The target is the archaeal DNA/RNA-binding protein Alba.

Target sequence: MSEESHVLIGKKPVMKYVSACMASFNAGSKRVVLKARGKAISRAVDAAELLRRVFMKDVEVEKIEIGTEEVERQNGIKLNISTMEISLIKK

Starting antibody Fv, with heavy (HC) and light (LC) chains each numbered sequentially: VH: QVQLVQSGAEVKKPGASVKVSCKASGYTSGVYLFHWVRQAPGQGLEWMGYIFMYGTYKKYNEKFKGKATMTSDTSASTAYMELSSLRSDDTAVYYCAREGVSDEDDSEYWGQGTTVTVSS VL: DIVMTQSPSTLSASVGDRVTITCKASQSVDINLAWYQQKPGKAPKLLISDFDDLQSGVPSRFSGSGSGTEFTLTISSLQPDDFATYFCQQSLNYPYTFGQGTKLEIK

Co-folded model of the target and the binder:
Amino acid sequence: MSEESHVLIGKKPVMKYVSACMASFNAGSKRVVLKARGKAISRAVDAAELLRRVFMKDVEVEKIEIGTEEVERQNGIKLNISTMEISLIKK
Amino acid sequence: QVQLVQSGAEVKKPGASVKVSCKASGYTSGVYLFHWVRQAPGQGLEWMGYIFMYGTYKKYNEKFKGKATMTSDTSASTAYMELSSLRSDDTAVYYCAREGVSDEDDSEYWGQGTTVTVSS
Amino acid sequence: DIVMTQSPSTLSASVGDRVTITCKASQSVDINLAWYQQKPGKAPKLLISDFDDLQSGVPSRFSGSGSGTEFTLTISSLQPDDFATYFCQQSLNYPYTFGQGTKLEIK
């Protein structure tokens, strides 16, 4: 497992993402980065909070980065979507 | 593309054990897990649990705790399931399936199945 | 455990027919519903995830709808390759559970 693992947050139940983070840290990753766009941002926060408060209390939020990504839809229609990356580290 | 190749069919007597393997080949990066699913003759599908390829996290269907033991060997890209104290009603096809956890990597791949026959 | 109940258990239809298969959950599974196709001697094949997300390579005649406790799989114009057994599966709560299956047969 690399020093840093990435988890792209989508529509799966929050516990699937929490389990992925636990598996990554237990395999030796030092940092897990949750990446999310749009509606998935709330689920990313839910996963990070559930992980650190309930399952791995020695994990902390290292940083939170927000941004905007332009996506192109339907023959050139362009939309802006919010993005978030939550970096988690083990103390 | 990822391919899952399972070990061959097994014929066992009651009380024996069996260990089924599921080897992944092809490019495999990211966070993923292996499900085990059984199908008894003429019956539907039954989820047995999953194990993450990396680390030790796993989840069993309570029905199969004590019967099934899931393990993995990351260096061989192989998941294993051992069934103990076999009975005739353990006769089934056992499938493994690989699931990615990330949206970019949420493809699902299935092994060909391993037939386990338990007869007295 | 969340019980997934499919109806009908067996469905006879002809090529070109529109068919629907229903899956009911004993409690809400939100959007966490998948549809699988299985042909004799073969592994199940995922058709639809998240109740309505068609998997890559699956023909557009397949569609999913519903939410919560009731879901449907629709085949808009049945083709010879579609005669198989279909399963729904919920993945919200452990243990994950499948419906009992619907066998789609040629009339």

All structures here are modeled, and every effect on binding is a prediction rather than a measurement.

## Round 1

HC V31L is combined with LC I31T/D53Y. Originally, HC V31 rests against Alba A20, while LC I31 contacts Alba K11 and LC D53 forms a salt bridge with it. Predicted binding is reduced relative to the starting design, which remains the baseline. The variant has no reliable placement. Removing the charge partner of Alba K11 may contribute, but the three effects cannot be separated.

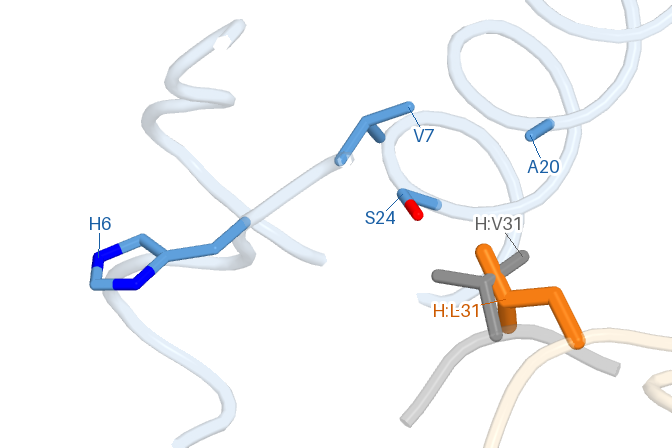
HC V31L, with the old side chain gray, the new one orange, and Alba H6, V7, A20 and S24 blue. In every panel, a dashed line is a polar contact in that particular model; some don't hold up in repeat predictions, and the text doesn't count them.

## Round 2

HC S102Y replaces a serine that grazes Alba L8. Predicted affinity decreases, and the binding geometry becomes uncertain. There may be too little room for a ring beside this target strand.

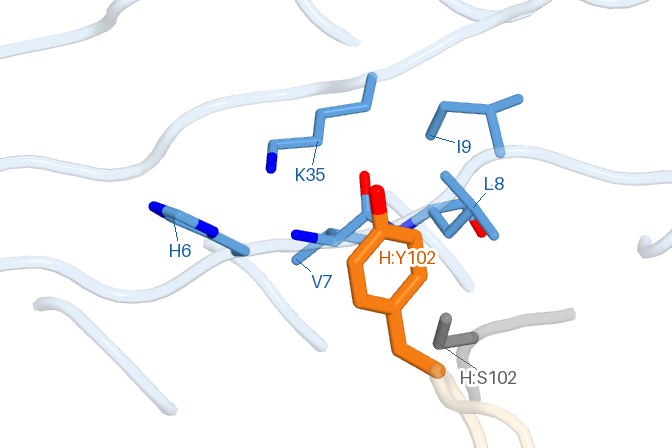
HC S102Y overlaid on the baseline pose, near Alba V7, L8 and I9.

## Round 3

HC F52Y adds a hydroxyl to a ring lying against Alba S19, A20 and A23. Predicted binding is reduced. No dependable pose emerges, but this alanine-rich helix face plausibly accommodates an extra polar group poorly.

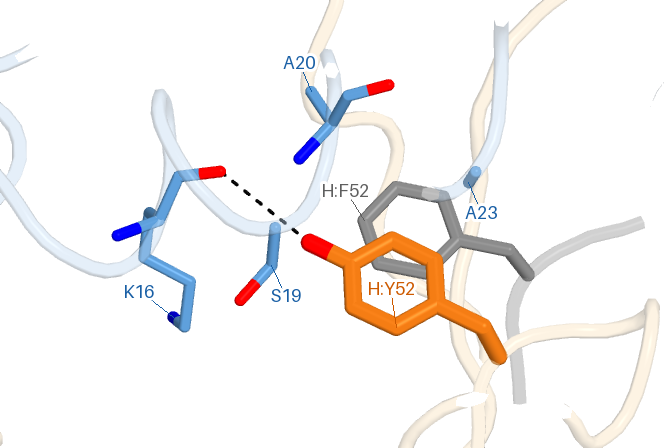
HC F52Y beside Alba K16, S19, A20 and A23.

## Round 4

HC F52T exchanges the same helix-facing ring for a small, branched side chain. Predicted affinity decreases, with no trustworthy contacts to inspect. Together, the two replacements suggest that the site prefers a broad, fully nonpolar side chain.

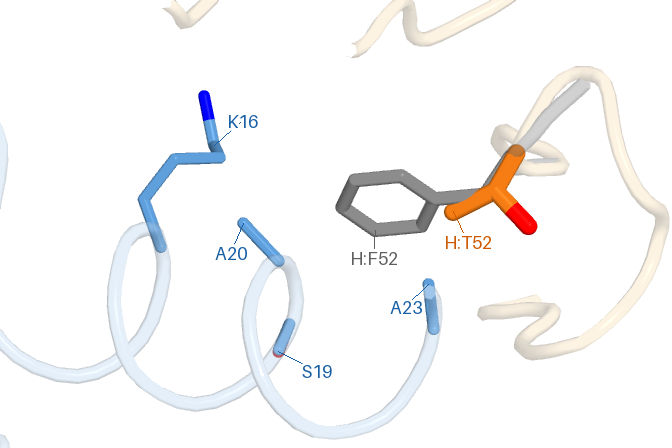
HC F52T overlaid on the baseline pose, near Alba S19, A20 and A23.

## Round 5

HC V31Y/Y50M/E104W alters residues that contact Alba A20, K16 and L8, respectively. Predicted binding is reduced, so the starting design is still the baseline. The complex is poorly defined. The new rings could crowd the interface, although no single replacement can be blamed.

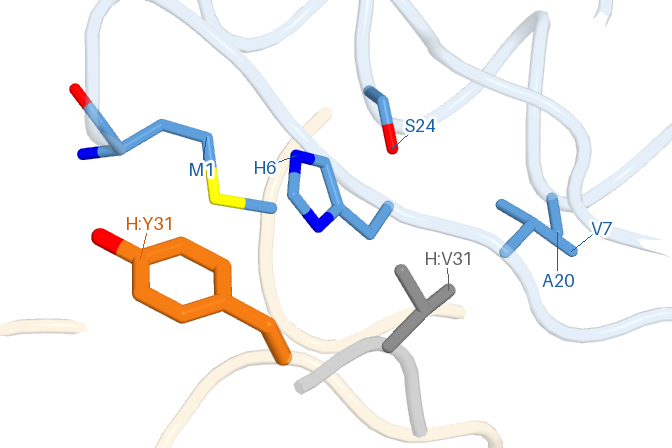
HC V31Y overlaid on the baseline pose, near Alba H6, V7, A20 and S24.

## Round 6

HC Y54K replaces a tyrosine lying against Alba M1 and A27. Predicted affinity increases greatly, and the variant becomes the baseline.

The lysine only brushes Alba A23 and A27. Elsewhere, HC Y50 gains a hydrogen bond to Alba S19 and HC D103 gains contact with Alba G10, while HC V101 loses contact with Alba A20. Since the lysine itself touches so little, removing the ring may let the neighboring loops settle more favorably.

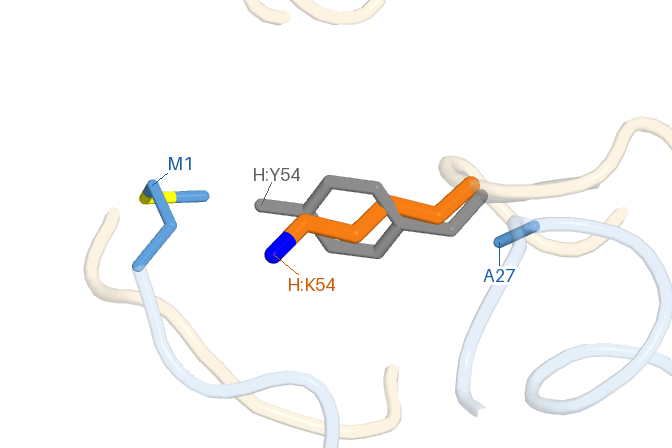
HC Y54K beside Alba M1 and A27.

## Round 7

HC S102M replaces a serine whose hydroxyl now hydrogen-bonds to the backbone of Alba L8. Against the new baseline, predicted binding is sharply reduced, and the Fv cannot be placed reliably. Methionine lacks the hydroxyl and, like tyrosine, is probably too large here.

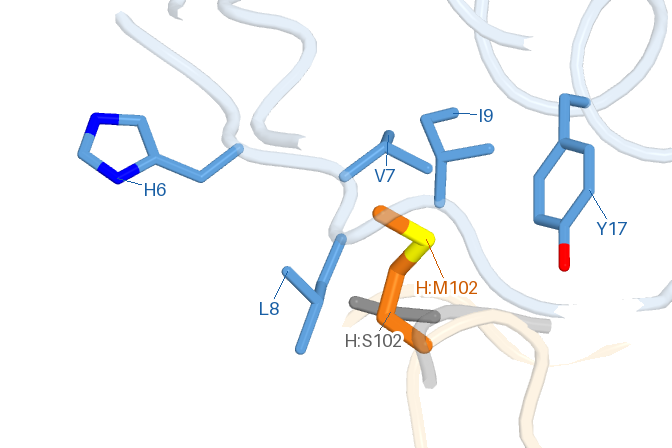
HC S102M overlaid on the baseline pose, near Alba V7, L8 and Y17.

## Round 8

HC G55K/T56N accompanies LC N32W. HC G55 lightly touches Alba A23, N26 and A27, HC T56 grazes Alba N26, and LC N32 sits against Alba P13. Predicted affinity decreases steeply, leaving no well-defined complex. Added bulk at either the helix or the proline-containing loop could be responsible.

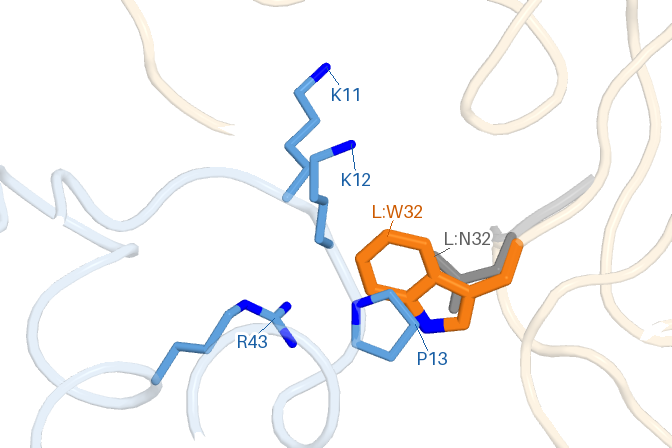
LC N32W overlaid on the baseline pose, near Alba K11, K12, P13 and R43.

## Round 9

LC N32R changes only the asparagine next to Alba P13. Predicted binding is strongly reduced. The pose is uncertain, but a long cation is likely a poor match for a loop bearing Alba K11 and K12. A size limit would also fit the tryptophan result.

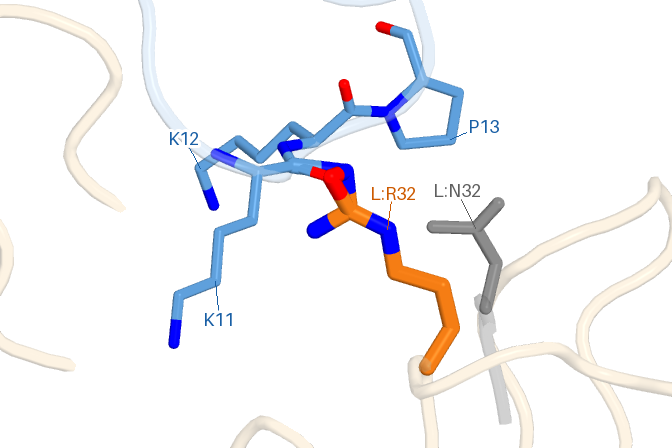
LC N32R beside Alba K11, K12 and P13.

## Round 10

HC G100D/D103S is combined with LC Y96E. In the baseline, the HC G100 backbone hydrogen-bonds to Alba K12. HC D103 contacts Alba L8 and G10 and shares a backbone hydrogen bond with that leucine. LC Y96 lies against Alba K16 and hydrogen-bonds to it. Predicted binding is improved, and all three replacements enter the baseline.

LC E96 forms a salt bridge with Alba K16, whereas HC D100 and S103 only skim Alba K12 and L8, respectively. HC S102 now bonds to the Alba L8 backbone through its own backbone instead of its hydroxyl. HC Y50 gains contact with Alba K16, and HC V101 regains Alba A20. The new charge pair is a plausible contributor, but its effect is not isolated.

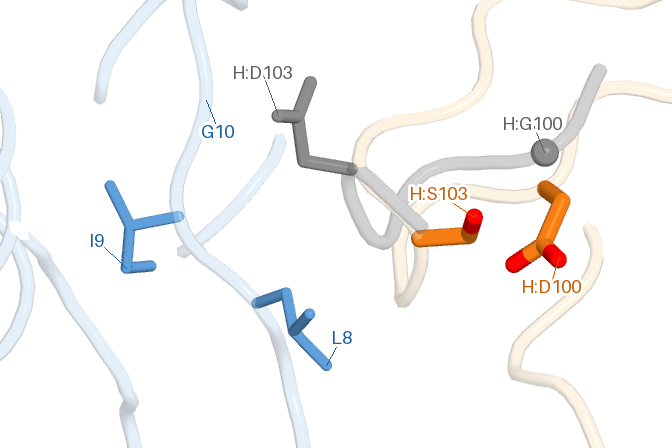
HC G100D/D103S with Alba L8, I9 and G10.

## Round 11

HC L33I/S102T/D106Y changes three contact residues. HC L33 meets Alba K16, HC S102 touches Alba V7 and pairs with the Alba L8 backbone, and HC D106 grazes Alba K12. Predicted affinity decreases. All these contacts persist, so they do not explain the result. Losing an acid near a lysine, or adding β-branched side chains, might matter.

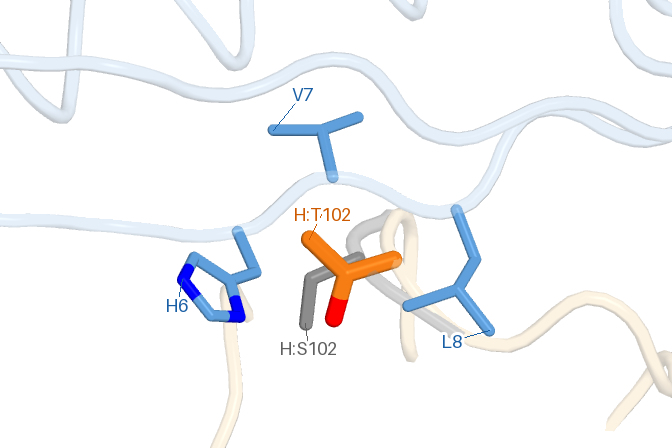
HC S102T beside Alba H6, V7 and L8.

## Round 12

HC G55K, now alone, replaces a glycine in marginal contact with Alba N26 and A27. Predicted binding is reduced. The lysine finds no lasting partner on the target. Glycine may permit a loop shape that lysine disfavors, which would also be consistent with round 8.

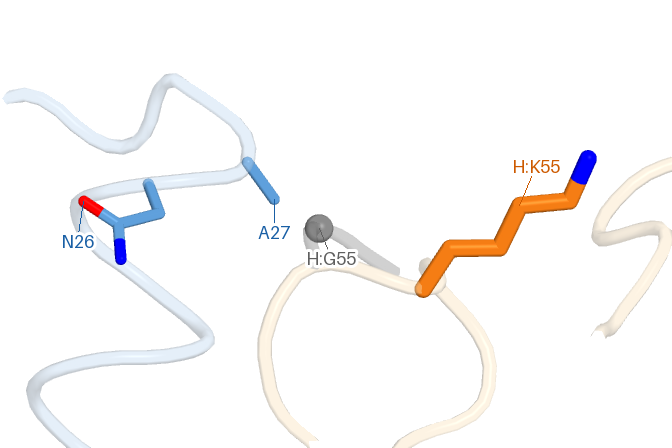
HC G55K near Alba N26 and A27.

## Round 13

HC E104K reverses the charge of a residue resting on Alba L8. Predicted binding is essentially unchanged, and the baseline keeps glutamate. The lysine preserves the leucine contact while lying near the like-charged Alba R37. The contact may depend mainly on the aliphatic stretch common to both side chains.

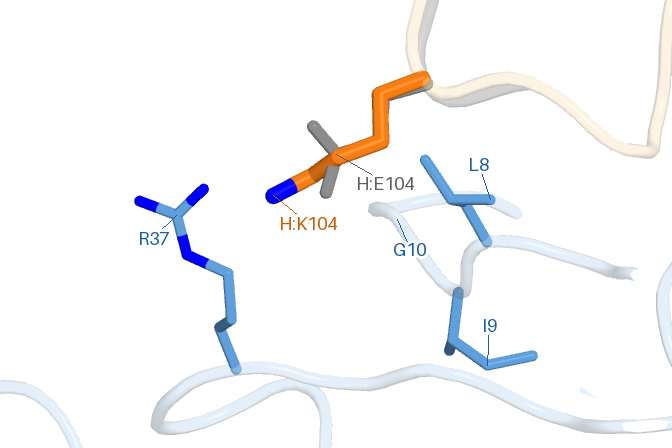
HC E104K beside Alba L8, I9, G10 and R37.

## Round 14

LC Y94T shortens a side chain that makes glancing contacts with Alba M15, K16 and S19. Predicted affinity increases, and the replacement joins the baseline. The threonine has no persistent target contact, and HC Y50 loses its contact with Alba K16. The contacts do not account for the gain, though removing a peripheral ring may relieve crowding.

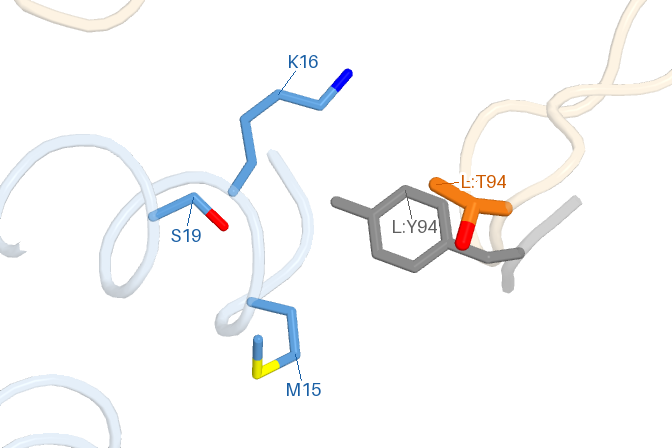
LC Y94T near Alba M15, K16 and S19.

## Round 15

HC K58T replaces a CDR-H2 lysine that does not consistently reach Alba. Predicted binding is about unchanged, and the replacement is not kept. The threonine also stays clear of the target. HC Y57 loses its hydrogen bond to Alba S19, apparently at little cost.

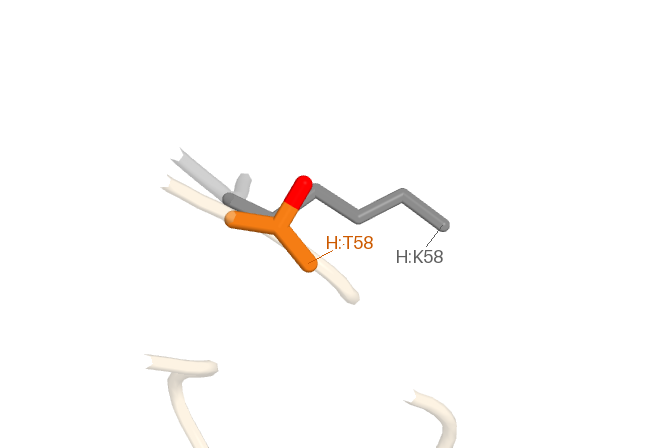
HC K58T, with no Alba residue close enough to be drawn.

## Final design

The best design overall comes from round 14 and carries HC Y54K/G100D/D103S and LC Y94T/Y96E. Its predicted binding is greatly improved over the start, and its interface is modeled with confidence.

Final sequence: VH: QVQLVQSGAEVKKPGASVKVSCKASGYTSGVYLFHWVRQAPGQGLEWMGYIFMKGTYKKYNEKFKGKATMTSDTSASTAYMELSSLRSDDTAVYYCAREDVSSEDDSEYWGQGTTVTVSS VL: DIVMTQSPSTLSASVGDRVTITCKASQSVDINLAWYQQKPGKAPKLLISDFDDLQSGVPSRFSGSGSGTEFTLTISSLQPDDFATYFCQQSLNTPETFGQGTKLEIK

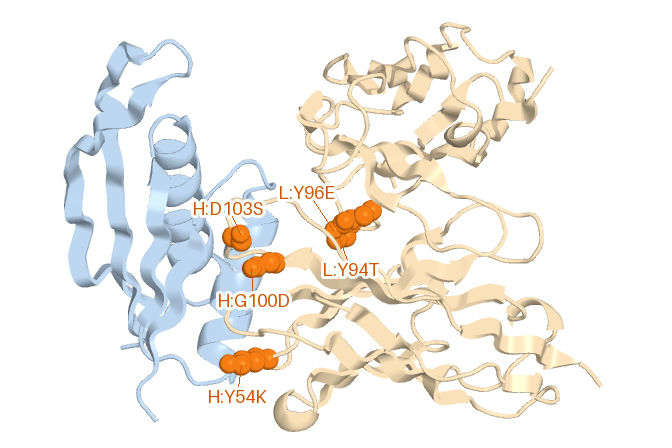
The final complex, with Alba pale blue, the Fv pale orange, and side chains that differ from the start as orange spheres.

## What the predictions favor

The predictions favor acidic partners for Alba's lysines. LC D53 pairs with Alba K11, HC E99 and D106 with Alba K12, and HC E99 and LC E96 with Alba K16. LC I31 and HC L33 add nonpolar contact with Alba K11 and K16, respectively. A compact, neutral residue suits LC position 32, where asparagine hydrogen-bonds to the Alba K11 backbone and joins LC L92 against Alba P13.

On the target helix, nonpolar and aromatic side chains carry the modeled interface. HC V31, F52 and V101 surround Alba A20, and HC Y57 covers Alba S19, M22 and A23. At the target strand, the small HC S102 is favored, pairing backbone to backbone with Alba L8.

The predictions disfavor bulk at HC 102, tyrosine or threonine at HC 52, lysine at HC 55 and arginine at LC 32. They also argue against keeping a ring merely because it touches the target: at HC 54 and LC 94, predicted affinity increases when tyrosine gives way to a residue making less contact.